# Reshaping a minibinder against a CRISPR-associated protein

The starting design is a three-helix, 75-residue minibinder. Its first helix lies across the target's tryptophans and isoleucines, its second rests against a target helix, and its third covers a greasy patch. The target is a bacterial CRISPR-associated protein, or possibly one domain of it.

Target: MKVWISTVGWSSFAVINPLWAACFLEEEKFIPDKVILLNNQDQNEIVKANYKIVESWVKTILIEYGIENPIINSVEANENNMKEYFETFKMVYEEHEKDNVAIDMTPGRKFMSGIAMWLASQPNSNIEKLYYLQLWGQEYQNLPFIKIPLIKQKLINVKGLMRKDD

Starting binder: QLTEEQRKIVRINYRLLRKFDKDQVLINKFERSKGGSPEERARALAELLDFDLTEDDDDVPYDAAEERYLLRFLR

Computed backbone of the complex, before any changes:
């Protein structure tokens, strides 16, 4: 199974666009069967709306790329307690240690990216892809990936940078 | 000249663009409302939650200009 794990922040497009860009741009594609969103425990109306947008668009993208029944799951993670967040993230990752995993670090807070990098650096890690979608211009943050100029965005697989020893 | 894989990817993303154009108006309204009043946020949220984001399978006519636009992403 191919599993995509994303940290979640304020913007729905920050979650959608890295997955969409990875599907479109990468020669070695990671098309997940399952997407797991590490979502804020505070279930305010904005979080609910962001989840609805992300679930709908991500599911539609994956179906178009050939996934018959994509699974989109939300896991509550306490962003206000780094230890609890780390334990939740690690637990979600360990549930999929026999799967192929991609992690998207684009959305969320800096410490969440630190956890993702630590997990990817572990010996025998099955994290195949570690993505960050870099964006040059705040005016583009609420646009679909395809409508952002190519020179204003760049999808980075950070795992490739970490393999400098090869 | 296009490979078979490039044509498939272009077609997939052309369909995604057409499917998402309808949603984008409501989603952008919601995103702009995040900086607005509580009333503006509640209204935009209600419209978004009542909207069916799943949409039809209509065949979209081929447009060579849009194909060339999408191909720039594959270079």
């Amino acid at each position: 199974m191919k599993v995509w794990i994303s940290t979640v922040g304020w913007s729905s497009f920050a979650v959608i666009n890295p997955l969409w860009a990875a599907c479109f741009l990468e020669e070695e594609k990671f098309i997940p069967d399952k997407v797991i969103l590490l979502n804020n425990q505070d279930q305010n109306e904005i979080v609910k709306a962001n989840y609805k947008i992300v679930e709908s668009w991500v599911k539609t993208i994956l179906i178009e790329y050939g996934i018959e029944n994509p699974i989109i799951n939300s896991v509550e993670a306490n962003e206000n307690n780094m230890k609890e967040y780390f334990e939740t993230f690690k637990m979600v990752y360990e549930e999929h240690e026999k799967d192929n995993v991609a992690i998207d670090m684009t959305p969320g807070r800096k410490f969440m990216s630190g956890i993702a990098m630590w997990l990817a650096s572990q010996p025998n890690s099955n994290i195949e892809k570690l993505y960050y979608l870099q964006l040059w211009g705040q005016e583009y943050q609420n646009l679909p990936f395809i409508k952002i100029p190519l020179i204003k965005q760049k999808l980075i697989n950070v795992k490739g940078l970490m393999r400098k020893d090869d | 000249q296009l490979t078979e894989e490039q044509r498939k990817i272009v077609r997939i993303n052309y369909r995604l663009l057409r499917k998402f154009d309808k949603d984008q108006v409501l989603i952008n309204k919601f995103e702009r409302s995040k900086g607005g009043s509580p009333e503006e946020r509640a209204r935009a949220l209600a419209e978004l939650l009542d909207f069916d984001l799943t949409e039809d399978d209509d065949d979209v006519p081929y447009d060579a200009a849009e194909e060339r636009y999408l191909l720039r992403f594959l270079r």

Every structure and every effect on binding here is a model's prediction, not a measurement. Each trial mutates the binder and is compared with the incumbent, the best design so far.

## Along the first helix

Problem: What does I12H+K19Y+F30Y do? Binder Ile12 touches target Glu64 and Tyr65, Lys19 pairs with that glutamate, and Phe30 sits on target Ile46, Ala49 and Ile53.

Solution: Predicted affinity decreases sharply, and the model cannot place the binder reliably. Losing the lysine's salt bridge may contribute, but the three mutations cannot be separated here.

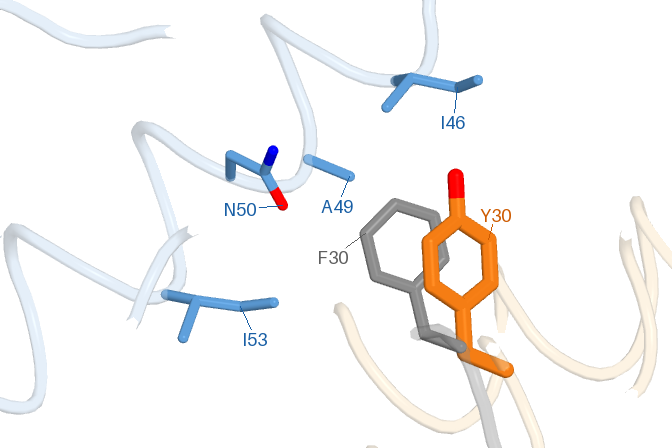
F30Y beside target Ile46, Ala49, Asn50 and Ile53, with the old side chain gray, the new one orange and the target's residues blue. Dashes in these pictures mark polar contacts in a single prediction; the description keeps to bonds found in a majority of the models.

Problem: What about F30Y alone, on the ring that meets target Ile46, Ala49 and Ile53?

Solution: The modelled interaction gets weaker. Tyrosine keeps only target Ala49, perhaps because its hydroxyl sits poorly against the two isoleucines.

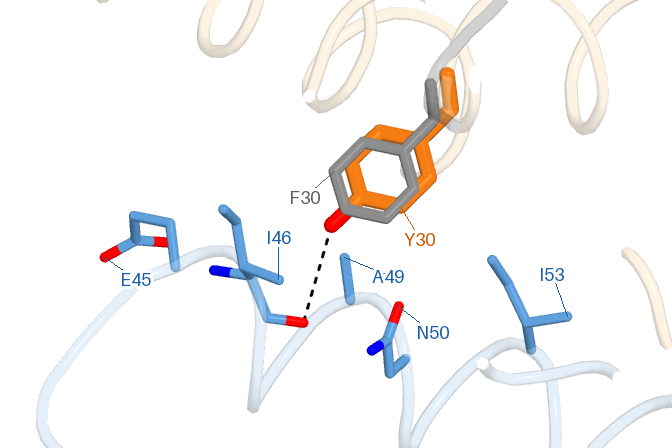
F30Y with target Glu45, Ile46, Ala49, Asn50 and Ile53.

Problem: Binder Leu16 nestles among target Trp20, Thr60, Ile61 and Glu64. How does L16R fare?

Solution: This variant is far less likely to bind, by the model, and has no dependable pose. Despite the nearby glutamate, the site is largely nonpolar, so burying a long, charged side chain is probably costly.

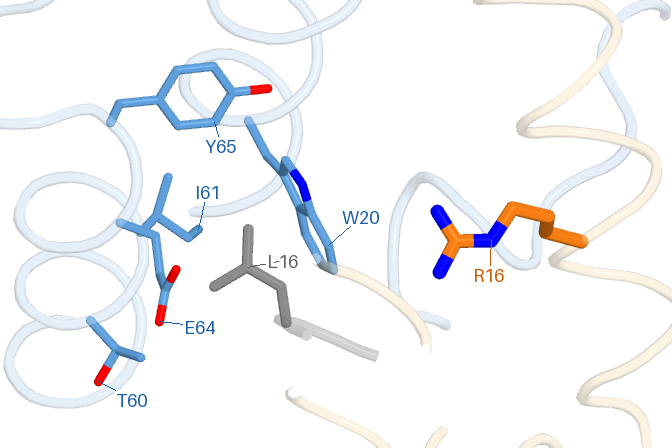
L16R laid onto the incumbent's pose, with target Trp20, Thr60, Ile61, Glu64 and Tyr65.

Problem: One turn along, binder Phe20 contacts target Trp20, Trp57, Thr60 and Ile61. What follows from F20N?

Solution: Predicted affinity decreases steeply, and the binder's placement becomes uncertain. In this design, a polar amide seems a poor substitute for a ring among those hydrophobic side chains.

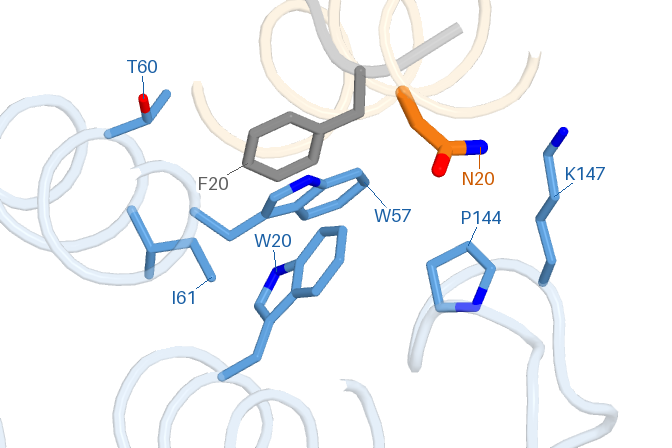
F20N near target Trp20, Trp57, Thr60, Ile61, Pro144 and Lys147.

## The two flanks of the site

Problem: On the third helix, binder Leu70 bridges target Phe24 and Ile146. What does L70M change?

Solution: The variant is less likely to bind, by the model. Methionine retains only Ile146, while binder Ile9 loses target Lys29 and binder Phe73 loses target Phe145. Branched leucine may fill this space better than a flexible chain.

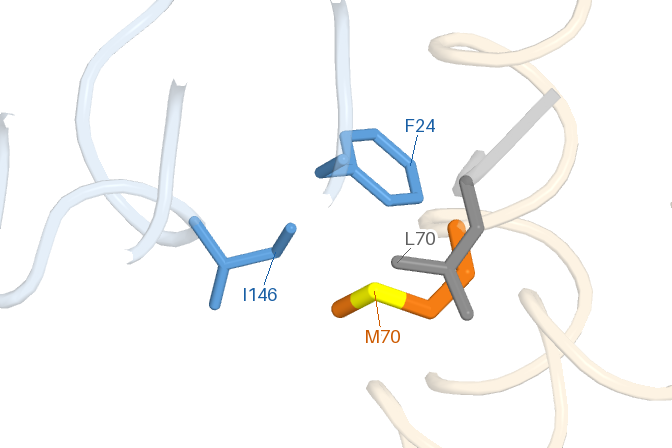
L70M with target Phe24 and Ile146.

Problem: At the opposite flank, binder Lys34 lies against target Trp10 and hydrogen-bonds to its backbone and to target Asn50. What happens with K34R?

Solution: The modelled interaction gets much weaker, with no trustworthy pose. The charge is unchanged, so arginine's broader tip may not fit where lysine made those bonds.

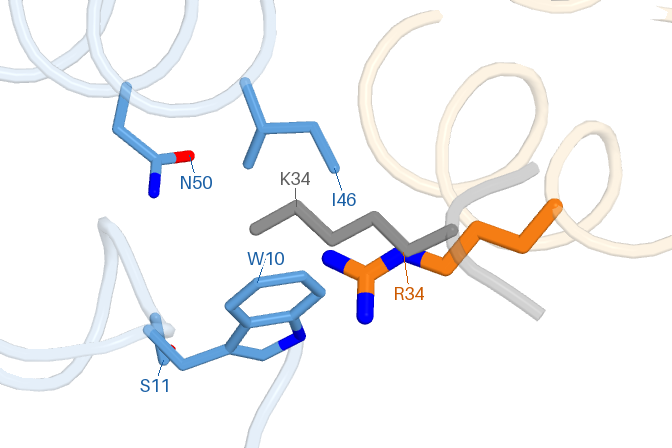
K34R laid onto the incumbent's pose, with target Trp10, Ser11, Ile46 and Asn50.

Problem: How does F20S+E31K+F73P fare? Binder Phe20 meets target Trp20, Trp57, Thr60 and Ile61; Glu31 hydrogen-bonds to target Ser12; and Phe73 covers target Phe24, Leu25, Phe145, Ile146 and Leu150.

Solution: Predicted affinity decreases greatly, and the model settles on no convincing arrangement. Two rings vanish, a charge reverses and proline enters a helix; any of these could contribute. The starting design remains the incumbent.

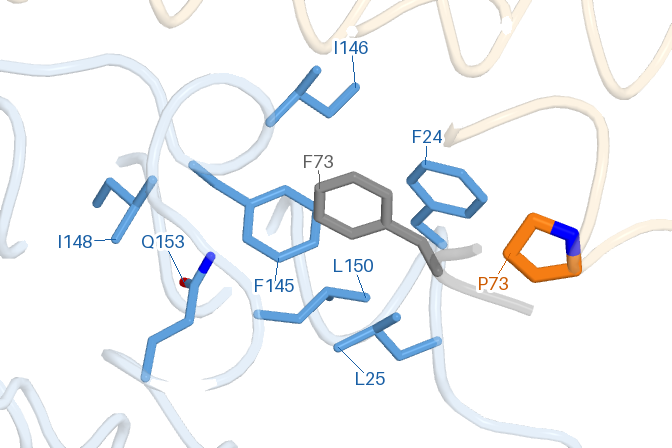
F73P laid onto the incumbent's pose, with target Phe24, Leu25, Phe145, Ile146, Ile148, Leu150 and Gln153.

## Around the target's Trp57 helix

Problem: Binder Asp23, on the first helix, touches target Trp57 and hydrogen-bonds to it. What is the effect of D23M?

Solution: The modelled interaction gets stronger, making this the incumbent. Methionine gives up the hydrogen bond but reaches both target Ile53 and Trp57, a surface that plausibly prefers grease to charge. Binder Phe20 also changes partners, leaving target Trp20, Thr60 and Ile61 and picking up Phe13 and Pro144.

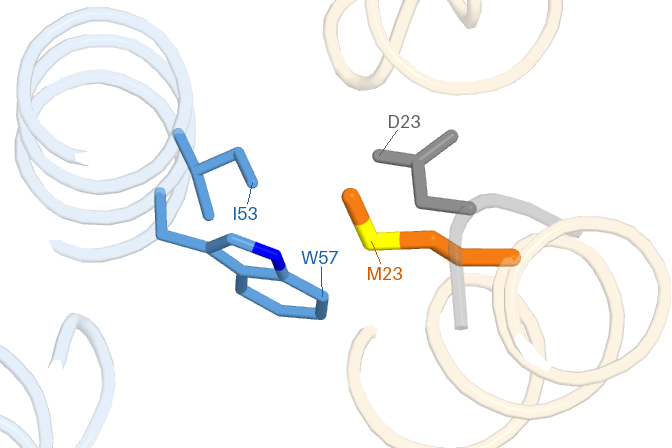
D23M with target Ile53 and Trp57.

Problem: In the incumbent, the second helix's Leu49 rests on target Ala49 and Ile53. What does L49A do?

Solution: Predicted affinity increases, and L49A is carried forward with D23M. The new alanine touches target Ala49 and Lys52, binder Leu45 gains target Ile46, and binder Asp50 forms a salt bridge with target Lys52. A smaller side chain may let the helix settle closer.

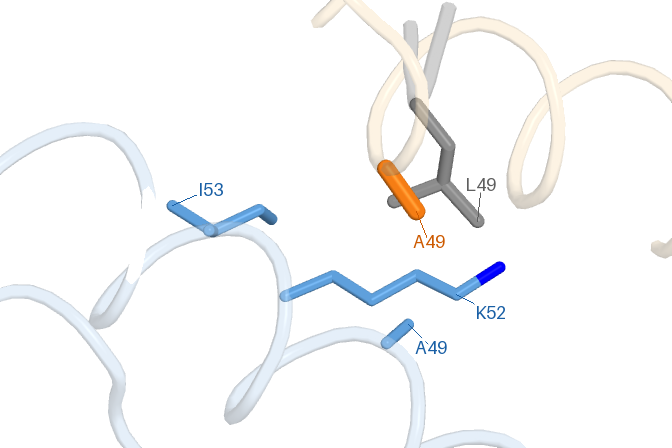
L49A with target Ala49, Lys52 and Ile53.

Problem: What comes of L53P+E66D+Y69R? The binder's loop residue Leu53 lies on target Ser56, Trp57 and Thr60. On the third helix, Glu66 has no steady partner, and Tyr69 hydrogen-bonds to the backbone of target Ile146.

Solution: The variant is more likely to bind, by the model, and all three mutations join the incumbent. Proline keeps leucine's partners and may stiffen the loop. Binder Asp66 pairs with target Lys147, while binder Arg69 leans on target Ile146 and Lys147 despite the like charge. The aspartate might offset that repulsion, but no mutation can be credited individually.

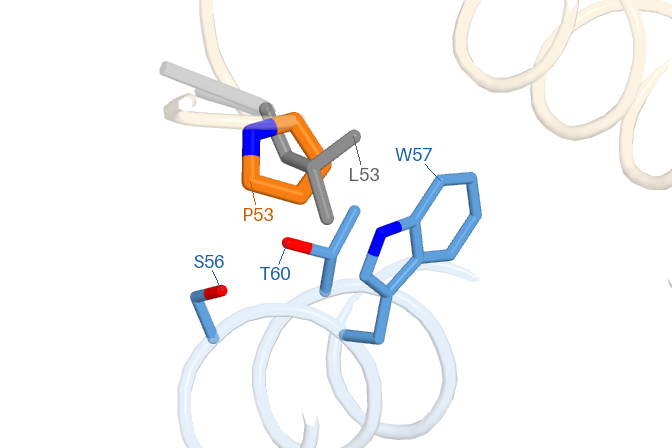
L53P with target Ser56, Trp57 and Thr60.

## The patch around target Phe24 and Ile146

Problem: Binder Ile9 touches target Phe24, Val10 has no lasting contact, and Phe73 spans target Phe24, Leu25, Phe145, Ile146 and Leu150. How does I9K+V10Y+F73M compare?

Solution: Predicted affinity decreases. Binder Lys9 gains a salt bridge to target Glu26 and a hydrogen bond to Phe24's backbone, and Tyr10 finds no stable partner. Binder Met73 holds only target Ile146 and Leu150, so lost ring coverage may outweigh the new polar bonds.

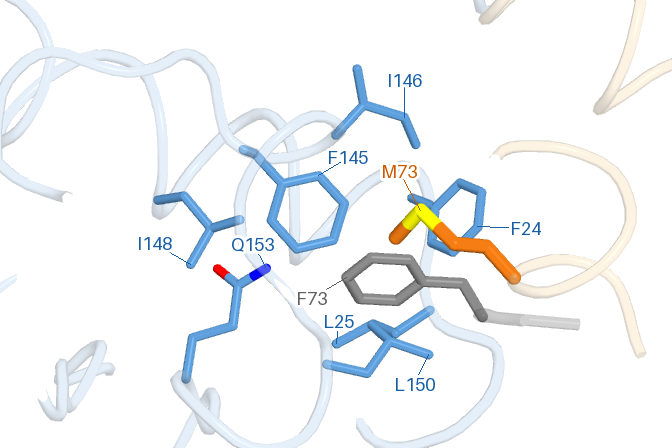
F73M with target Phe24, Leu25, Phe145, Ile146, Ile148, Leu150 and Gln153.

Problem: And I9K+N13L+F73M? Besides the same Ile9 and Phe73, this replaces binder Asn13, which hydrogen-bonds to target Trp20 and Tyr65 and touches target Phe24 and Ile146.

Solution: The modelled interaction gets weaker. Binder Lys9 again pairs with target Glu26, Met73 again covers less, and Leu13 keeps the packing without the hydrogen bonds. Either loss could matter.

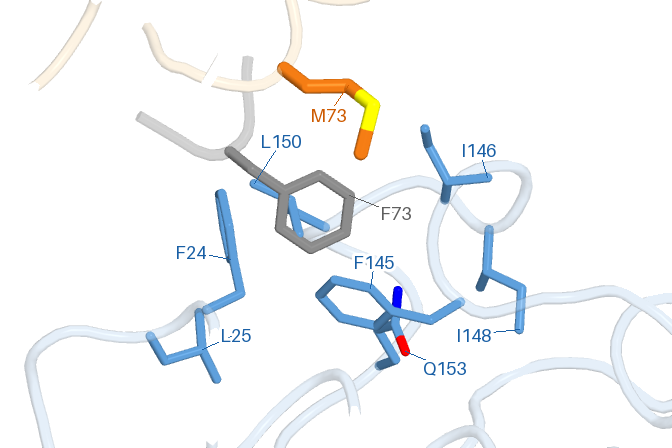
F73M in this combination, with target Phe24, Leu25, Phe145, Ile146, Ile148, Leu150 and Gln153.

Problem: What does N13L do by itself, replacing the amide bonded to target Trp20 and Tyr65?

Solution: The variant is much less likely to bind, by the model. Leucine still touches target Phe24 and Ile146, but probably leaves the two polar groups unsatisfied. The salt bridge from binder Asp66 to target Lys147 also disappears. The contacts do not explain why the preceding triple suffers less.

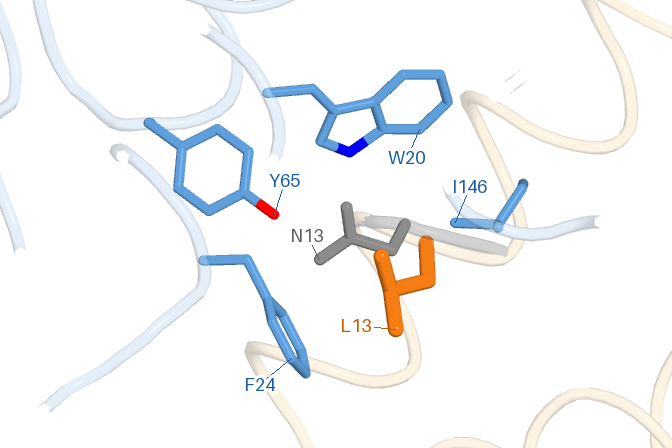
N13L with target Trp20, Phe24, Tyr65 and Ile146.

Problem: What about R69K+F73L+L74Y? Binder Arg69 lies against target Ile146 and Lys147, Phe73 spreads across the hydrophobic patch, and Leu74 touches target Phe24.

Solution: Predicted affinity decreases. Binder Lys69 makes no steady contact, Leu73 reaches only target Ile146, and Tyr74 stays on target Phe24. The Asp66 salt bridge goes too. Thinner coverage is a likely cause, though the three effects are entangled.

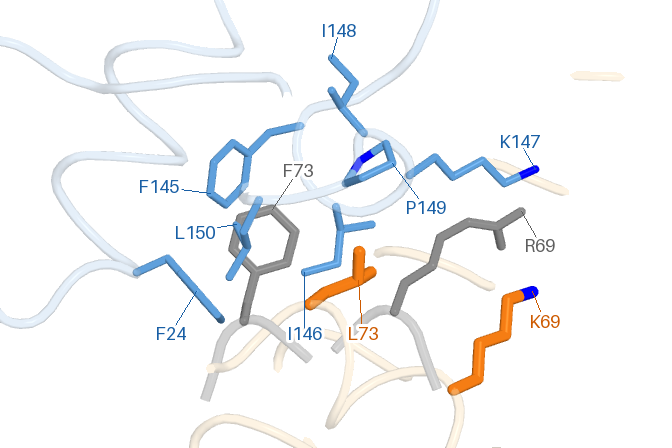
F73L and R69K with target Phe24, Phe145, Ile146, Lys147, Ile148, Pro149 and Leu150.

## Across all three helices

Problem: How does F20G+A49K+L74F fare? Binder Phe20 now contacts target Phe13, Trp57, Leu143, Pro144 and Lys147; binder Ala49 touches target Ala49 and Lys52; and binder Leu74 meets target Phe24.

Solution: Predicted affinity is about unchanged, and the incumbent stays. Glycine only grazes the target, binder Lys49 pairs with target Glu45, and Phe74 keeps target Phe24. Binder Met23 gains target Phe13, and binder Gln24 hydrogen-bonds to target Lys147. These gains may compensate for the missing ring, which appears less essential here than F20N suggested in the starting design.

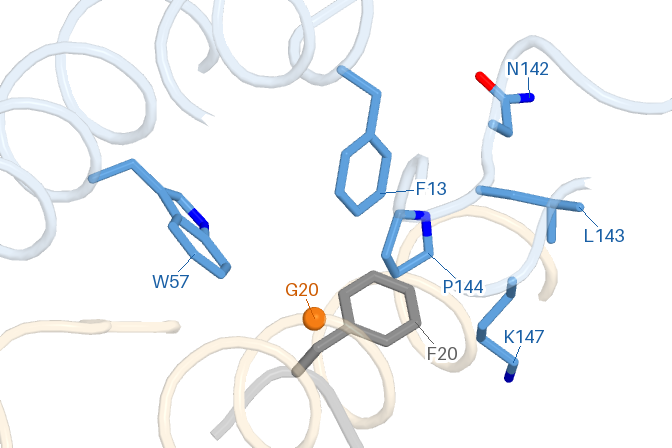
F20G with target Phe13, Trp57, Asn142, Leu143, Pro144 and Lys147.

## What this target wants

The best design carries D23M+L49A+L53P+E66D+Y69R. It is far more likely to bind than the start, by the model, and its interface is confidently predicted.

Final binder: QLTEEQRKIVRINYRLLRKFDKMQVLINKFERSKGGSPEERARALAELADFDPTEDDDDVPYDAADERRLLRFLR

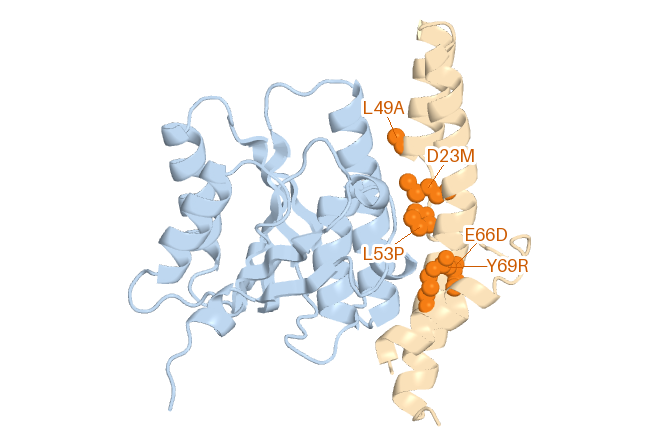
The whole final complex, with the target pale blue, the binder pale orange and side chains that differ from the start as orange spheres.

The predictions favor a hydrophobic center with well-placed polar groups. Around target Trp20 and Trp57, that means binder Leu16 and Met23, along with Asn13 for its two hydrogen bonds. Binder Phe20 packs broadly, though one combination does without it. Over target Phe24 and Ile146, the predictions favor Leu70 and a ring at 73; every variant replacing that ring falls behind, although always with other mutations.

Against the target's Trp57 helix, alanine beats leucine at binder position 49, and binder Asp50 pairs with target Lys52. Binder Pro53, Asp66 and Arg69 are favored as a set, with Asp66 joining Asp21 in pairing with target Lys147.

The changes to avoid, by the model, are arginine at binder position 16, leucine at 13, asparagine at 20 and methionine at 70. F30Y and K34R also hurt the starting design, though neither position contacts the target in the final complex.